Mutating a minibinder against a Bacteroidota amidohydrolase-related protein

The target was an amidohydrolase-related domain-containing protein from Bacteroidota.

Target sequence: MEGLHYKSLKTIRVDIEQDIISNIAEIKSSKNNYWIAPGLVDLQVNGFRGKDFNQEDTNIEDVELITKYLWETGVTTYFPTLITNSDANIRHSIKNIVHAFKEKSIKETIGGIHLEGPFLSKENGPRGAHPLEFIQAPNWDLFCKWQEIAEGKIKMITLSPEWLASTAFISKCVDRGVVVAIGHTAASPAQIQEAVAAGASISTHLGNATHAMLPRHSNYIWEQLASEGLWSTIIADGFHLPDSLLKVLLKVKPEMTVLVSDATKFAGMKPGRYHSHIGGDIELDQQGRLFMKDSPDFLAGSAKSLLDCIENLSNRQITSLAKAIDMASIKALEAIKARPSFGLEIGKKADLMVFEQVEGKINIVQTIKAGKIVYSRT

Starting binder sequence: VTDEDEATIAELERRIKAGDSRQAYFDLNLAMDAAQASGNEAYERRLDKLQLRYFPGQGQFFVD

Folding the sequences together gives this model.
Amino acid sequence: MEGLHYKSLKTIRVDIEQDIISNIAEIKSSKNNYWIAPGLVDLQVNGFRGKDFNQEDTNIEDVELITKYLWETGVTTYFPTLITNSDANIRHSIKNIVHAFKEKSIKETIGGIHLEGPFLSKENGPRGAHPLEFIQAPNWDLFCKWQEIAEGKIKMITLSPEWLASTAFISKCVDRGVVVAIGHTAASPAQIQEAVAAGASISTHLGNATHAMLPRHSNYIWEQLASEGLWSTIIADGFHLPDSLLKVLLKVKPEMTVLVSDATKFAGMKPGRYHSHIGGDIELDQQGRLFMKDSPDFLAGSAKSLLDCIENLSNRQITSLAKAIDMASIKALEAIKARPSFGLEIGKKADLMVFEQVEGKINIVQTIKAGKIVYSRT
Amino acid sequence: VTDEDEATIAELERRIKAGDSRQAYFDLNLAMDAAQASGNEAYERRLDKLQLRYFPGQGQFFVD
Repeated sequence: MEGLHYKSLKTIRVDIEQDIISNIAEIKSSKNNYWIAPGLVDLQVNGFRGKDFNQEDTNIEDVELITKYLWETGVTTYFPTLITNSDANIRHSIKNIVHAFKEKSIKETIGGIHLEGPFLSKENGPRGAHPLEFIQAPNWDLFCKWQEIAEGKIKMITLSPEWLASTAFISKCVDRGVVVAIGHTAASPAQIQEAVAAGASISTHLGNATHAMLPRHSNYIWEQLASEGLWSTIIADGFHLPDSLLKVLLKVKPEMTVLVSDATKFAGMKPGRYHSHIGGDIELDQQGRLFMKDSPDFLAGSAKSLLDCIENLSNRQITSLAKAIDMASIKALEAIKARPSFGLEIGKKADLMVFEQVEGKINIVQTIKAGKIVYSRT
Repeated sequence: VTDEDEATIAELERRIKAGDSRQAYFDLNLAMDAAQASGNEAYERRLDKLQLRYFPGQGQFFVD
């Protein structure tokens, strides 16, 4: 394949043998206006285009459809995300995802399960959209039962370190190769420091799921920003965080920031009014803002793809296109310590996206997973 | 939950539907904080369901 290297801006030819990038060569010119970049990696996906991993009626076909929809956006690896729910519903969702790991067409695209909860803060603000009745202290025996059902596929957990049991739980997860992220937390600075010392390595969507009011100087936002041991994930959709916070975070953590979509089932849907499972009318507007009809000043969640987040950062000149792509690909792999890691390099797995730009819009031409075309525009 | 608690829930929902959702959100947060501080779990769960219905997106305002 031929195109512009996303980082060097040189025209290149990429040769693939089986599932590996076998050669990259600079060439004088190409007949196309395509760019070649690493396939996108999304650490946090709740759903996409009308399908949701967390609904009681979710099934195996939903996992397959979400995967196919994400390929259309240049995603080659993602983490189905399960949120705070009843034990029965968490087990049901795990079984559906584990079954999808046995489907040869999609199994390479599913990097693992991201468990977001139920070991979160009970405090209003931090708990966000997580139902209070199922929030609980870290429970190792319960986690082990879920991991057994998951056949070891729970690769990442988001928790609050404010619980007495948190430090021991974090250490046990890390010792078993489970990446621990801090999120939905009311933890003190000291509790965050203890969590990092125990092996927590990521802040989940830093700056979101917070109290409406915080102490000015001693709070969990400042502590997580200051921590040199924490990667930060962010929702860069243009709605979840102000530009000033995005700029500060990128100045403080220029090499340790990752983009996530945190996509709800409304991501990739047409603008319109829809009905919510939790009751009431939800609206997706022309700008991609998601809100409850009765609460129009408040977000109802993310309705943007990871690709949309890249476009937002690049078009607003918050970062370069190459850096935005890195934060949504190779940096995500680095943050979770992926083995093998991927990238646009000789000898790496051929997980690639080919795209063109038209008036600031990124249009995916092809998505390549493990050397195979999984999406083509034509 | 008490008759006063039920009246508070009903008033918050009425205000939300009447277009006072921003101020009602802050008043809902104050009511939940008070319920949690007093150990009134039944009332807190009722308030939480109201929040999940009308403010499911982590309580974030839109940013420009």

All structures and binding effects described here were predicted by computation, not measured.

Round 1 made N29Q in helix 2 and Q51R in helix 3 of the binder, and predicted affinity increased relative to the starting design. Both original residues hydrogen-bonded to target N124. Q29 only grazed it, while R51 bonded to the backbone of target G128 and H130. These bonds may have outweighed repulsion from nearby target R127, although neither mutation was tested alone. The variant became the template, the best design so far and the basis for further mutations.

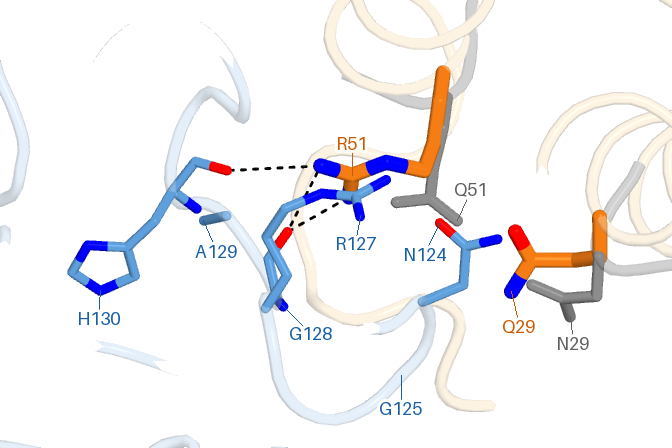
Q51R and N29Q are shown near target N124, R127, G128 and H130, with old side chains gray, new ones orange and target residues blue. In every panel, a dashed line is a polar contact in that particular model; some don't hold up in repeat predictions, and the text doesn't count them.

In round 2, the M32S and Y54R variant was predicted to engage the target about as strongly as the template did. Shortening residue 32 in helix 2 removed most of its contact with target N124. In helix 3, R54 traded packing on target D294 and a backbone hydrogen bond to S295 for a salt bridge with D294. Gains and losses may have balanced, and the template was retained.

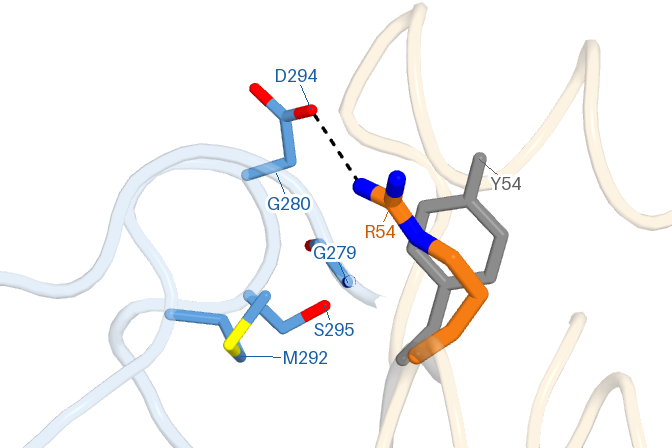
Y54R is shown with target M292, D294 and S295.

In terms of predicted binding, F62L in round 3 was neither a gain nor a loss. In the binder's C-terminal loop, leucine no longer reached target F291 but still lay against R289, D297, F298 and L299, suggesting that a smaller hydrophobic side chain sufficed. The template kept F62.

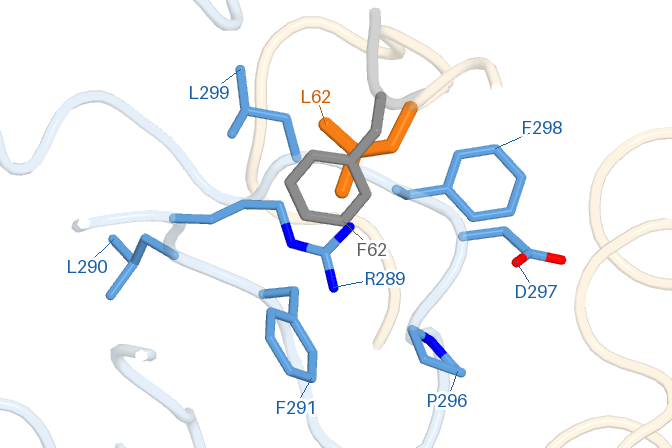
F62L is shown among target R289, F291 and D297 to L299.

Round 4 introduced R45I in helix 3, which stabilized the modelled complex. Despite its complementary charge, arginine had hardly met target E133. Isoleucine packed against it, and binder K49 gained a salt bridge to the same glutamate, although binder R51 lost its bond to target H130. The compact side chain plausibly let the helix settle against E133, and R45I was carried forward.

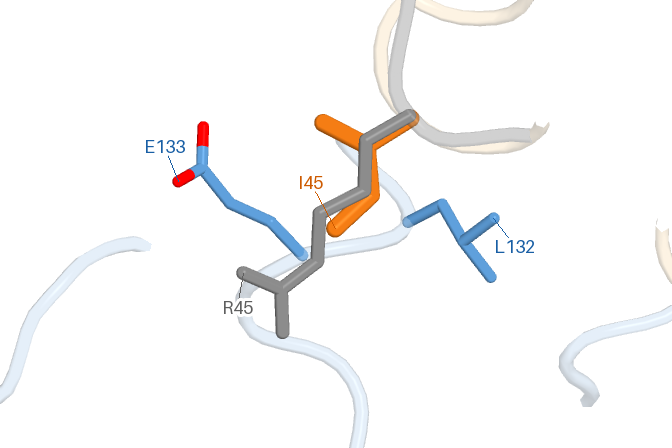
R45I is shown beside target L132 and E133.

Round 5 combined E44L and V63I, and predicted affinity decreased relative to the template. Residue 44 in helix 3 rested on target L132 either way. In the loop, V63 had touched target F239, L241 and P242, whereas I63 kept only P242. The larger side chain may have fitted this hydrophobic patch poorly, but E44L could also have contributed. Both were discarded.

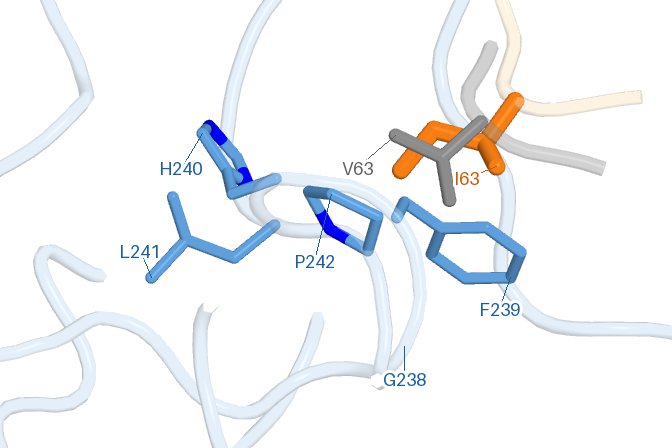
V63I is shown with target F239, L241 and P242.

The G57L and Q58E variant of round 6 engaged the target about as strongly as the template in the prediction. Where glycine had made only glancing contact, L57 brought the loop against target L299, A300 and G301. E58 left target N208 and A209, giving up a hydrogen bond, and lay against G125 and G128. The added packing perhaps offset that loss, and neither mutation was adopted.

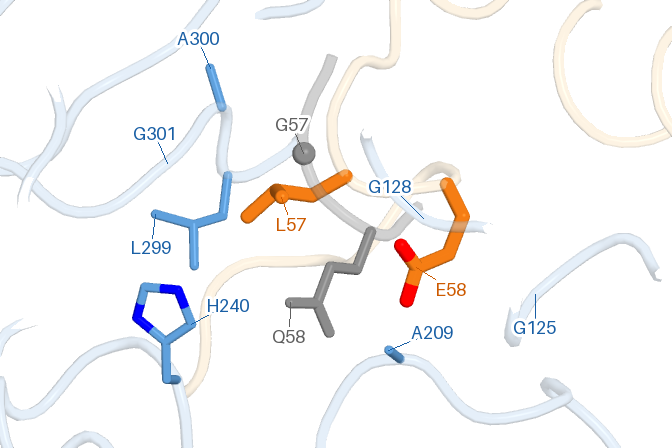
Q58E and G57L are shown with target G125, G128, A209 and L299 to G301.

In round 7, R22M with D33P in helix 2 was a step backward for predicted binding. M22 replaced a salt bridge to target D297 with packing on D297 and F298, and P33 lost the hydrogen bond to target N124. Proline also tends to disrupt helices, so either lost polar contacts or backbone strain could have been responsible. The template stood.

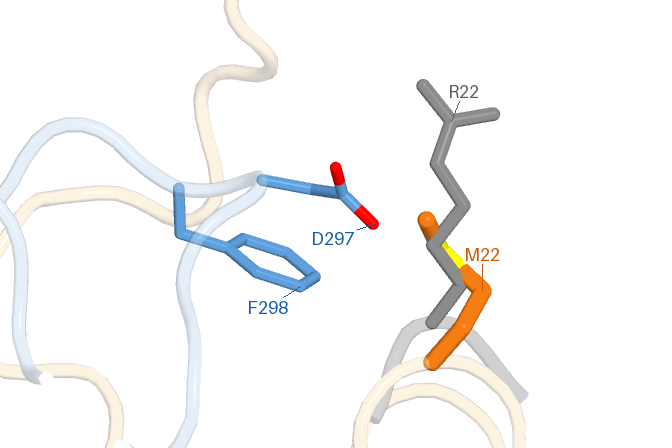
R22M is shown beside target D297 and F298.

Round 8 paired D48E with G57N, which greatly destabilized the modelled complex. In helix 3, D48 had formed a salt bridge with target R127 while packing on L132 and hydrogen-bonding to its backbone. E48 kept only the salt bridge, and binder I45 and K49 lost hold of target E133. In the loop, N57 rested on target A300. The extra methylene at position 48 may have displaced the helix, although its effect was not isolated. The pair was rejected.

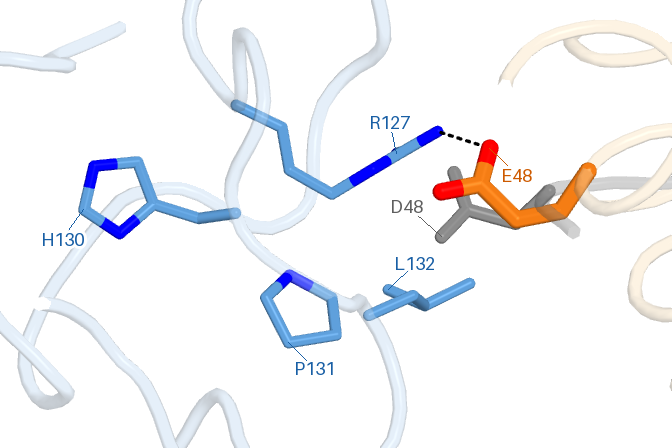
D48E is shown with target R127, H130, P131 and L132.

Round 9 made I16H and G57S, and predicted affinity fell sharply. In helix 1, H16 largely lost the packing that isoleucine had made on target D294, and binder Y54 separated from target D294 and S295. S57 gained packing and a hydrogen bond at target L299. Loosening around D294 offered one explanation, though a cost from replacing the flexible glycine could not be excluded. Neither mutation was kept.

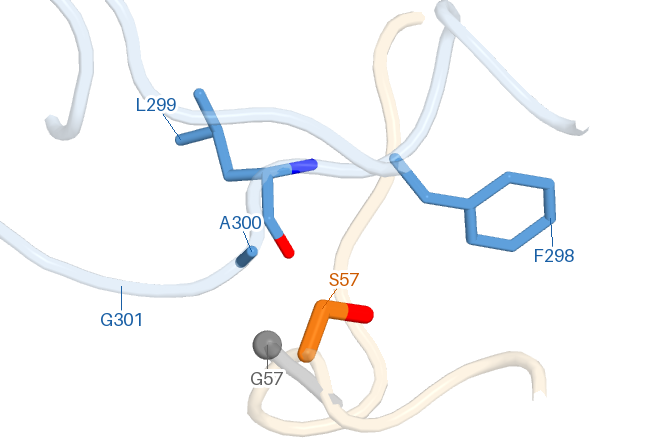
G57S is shown beside target F298 to G301.

The D33L and L52H variant of round 10 was predicted to engage the target far less strongly than the template did. In the template, D33 hydrogen-bonded to target N124, and L52 in helix 3 lay on target A129 and P131. A leucine side chain could not supply that bond, and polar histidine may have suited the nonpolar patch poorly. The variant could not be placed reliably on the target, so its contacts were unknown, and it was dropped.

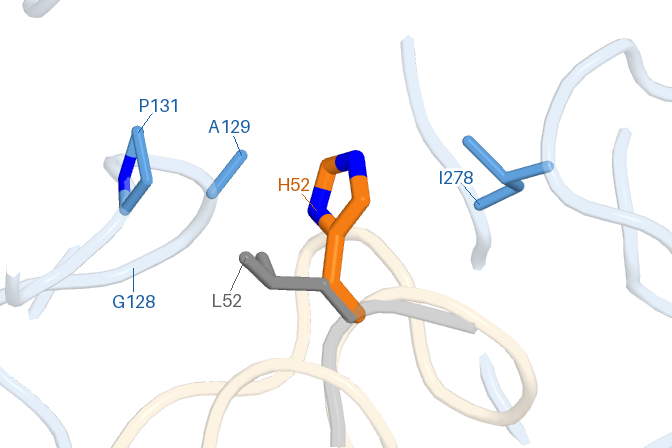
L52H is shown near target A129 and P131, with the variant laid onto the template's pose.

For predicted binding, F55K in round 11 was a large step backward. At the start of the loop, F55 had packed against target S295 and F298. Lysine merely brushed target A129, and the binder adopted a different pose. This single mutation suggested that the aromatic ring helped seat the binder in a way that a flexible, charged chain could not. F55 was retained.

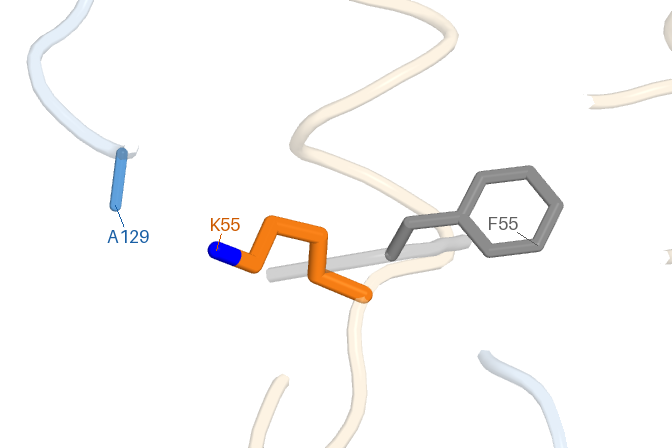
F55K is shown near target A129, with the old binder laid onto the new pose.

Round 12 tested I16L with F55M, which strongly destabilized the modelled complex. L16 made no lasting target contact, and M55 lay on target M292 instead of S295 and F298. The pose shifted, and binder S21 and Y54 lost their contacts around target S295. Both mutations preserved hydrophobicity, so shape probably mattered at one or both positions. The template was unchanged.

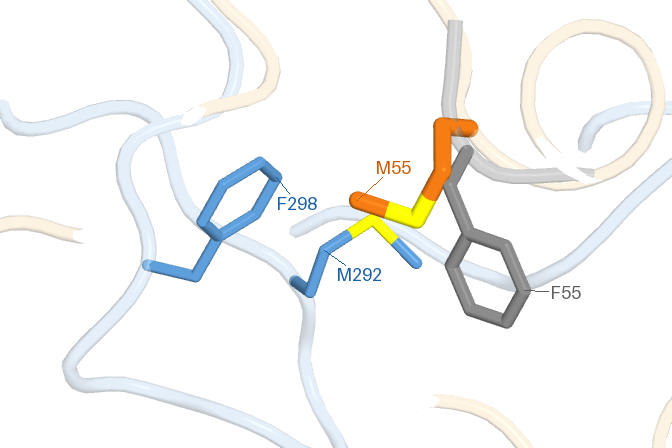
F55M is shown with target M292 and F298, with the old binder laid onto the new pose.

Round 13 placed K17Y in helix 1, and predicted affinity decreased. Tyrosine packed against target D294, which lysine had scarcely reached, so the contacts did not explain the decline. Removing a positive charge near that aspartate was one possible cause. K17 stayed.

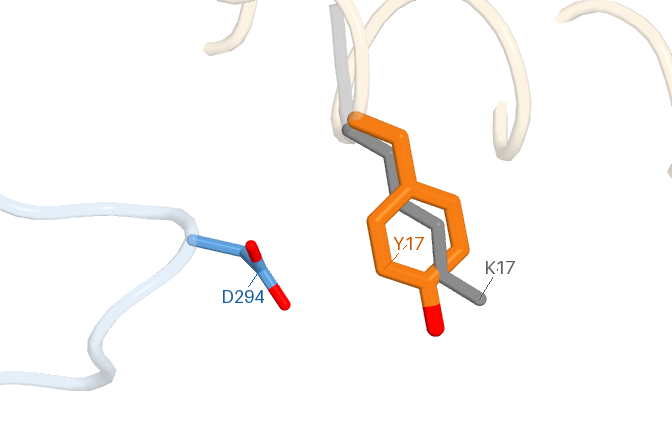
K17Y is shown beside target D294.

In round 14, the Y25F and Q58G variant was predicted to engage the target more strongly than the template did. F25 in helix 2 preserved the packing on target F298, while G58 gave up target N208 and A209. Farther along the loop, binder Q60 and F62 each lost a hydrogen bond, but V63 gained a backbone bond to target F239 and packing on H240. Glycine may have freed the loop to rearrange, although the benefit could not be assigned to either mutation alone. Both entered the template.

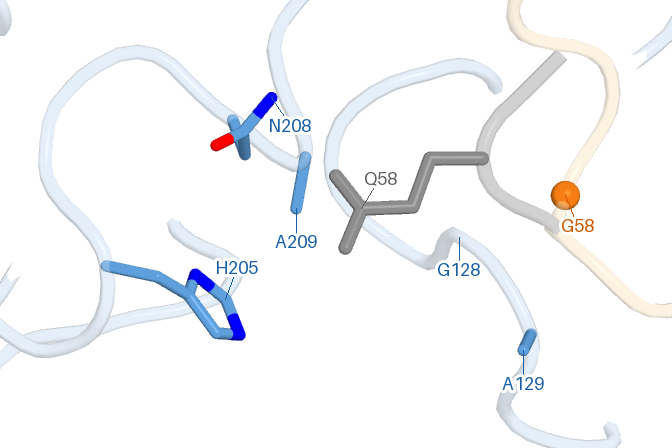
Q58G is shown with target G128, A129, N208 and A209.

Q60V in round 15 was a setback for predicted binding. Valine kept the backbone hydrogen bond and packing with target L299. Binder F62 regained its bond to target D297, but binder F61 lost contact with that residue and V63 let go of target F239. The β-branched side chain may have altered the path of the loop, and the mutation was set aside.

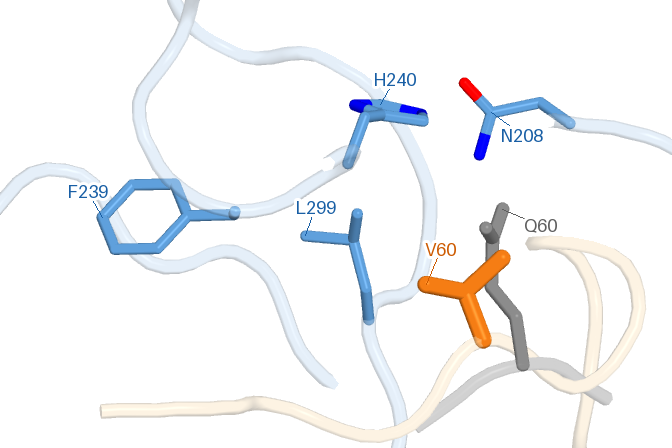
Q60V is shown with target F239, H240 and L299.

Round 16 combined Q29V and R51Y, which destabilized the modelled complex. V29 still touched target N124, but binder D33 lost its hydrogen bond there. Y51 removed the like-charge pairing with target R127, along with the bond to the backbone of G128. The lost polar contacts seemed to matter more than the relief of repulsion, and both mutations were rejected.

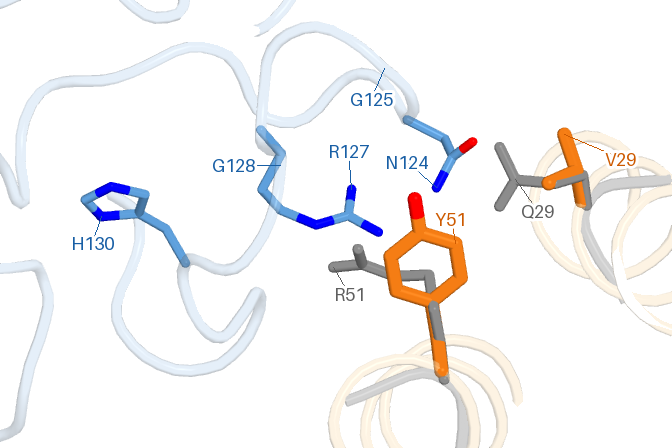
R51Y and Q29V are shown with target N124, R127 and G128.

The best design was the template from round 14, carrying Y25F, N29Q, R45I, Q51R and Q58G. It was predicted to bind far better than the starting design, and its interface was modelled with confidence.

Final binder sequence: VTDEDEATIAELERRIKAGDSRQAFFDLQLAMDAAQASGNEAYEIRLDKLRLRYFPGGGQFFVD

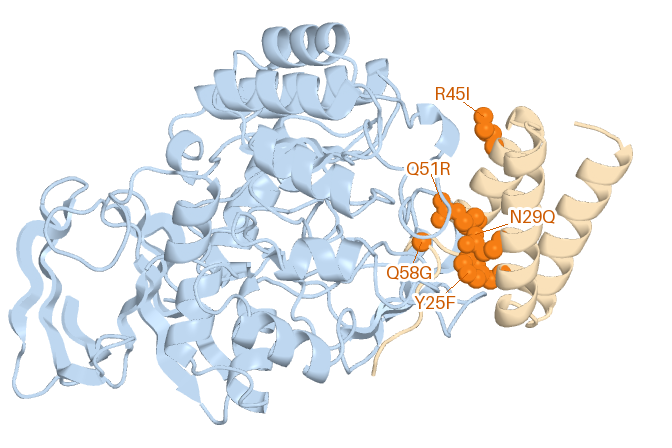
The final complex is shown with the target pale blue, the binder pale orange and the side chains that differ from the start as orange spheres.

The predictions favored a binder that met the target's N124 to E133 stretch with well-placed polar groups beside compact hydrophobic ones. On the binder, this meant D33 for target N124, the short acid D48 for R127 and the L132 backbone, and R51 for the G128 backbone. Binder L52 covered target A129 and P131, while I45 and K49 engaged target E133. Of the adopted mutations, only R45I showed its benefit in isolation.

Along target D294 to L299, the favored binder offered I16, a positive R22, aromatic rings at 25 and 55, and phenylalanine or leucine at 62. Its loop, with G58 and Q60, set V63 against target F239 to P242. The predictions argued most directly against lysine at 55, tyrosine at 17 and valine at 60. Paired mutations also cautioned against lengthening D48 or V63 and against replacing I16, D33 or L52, and they showed that even conservative substitutions could be costly.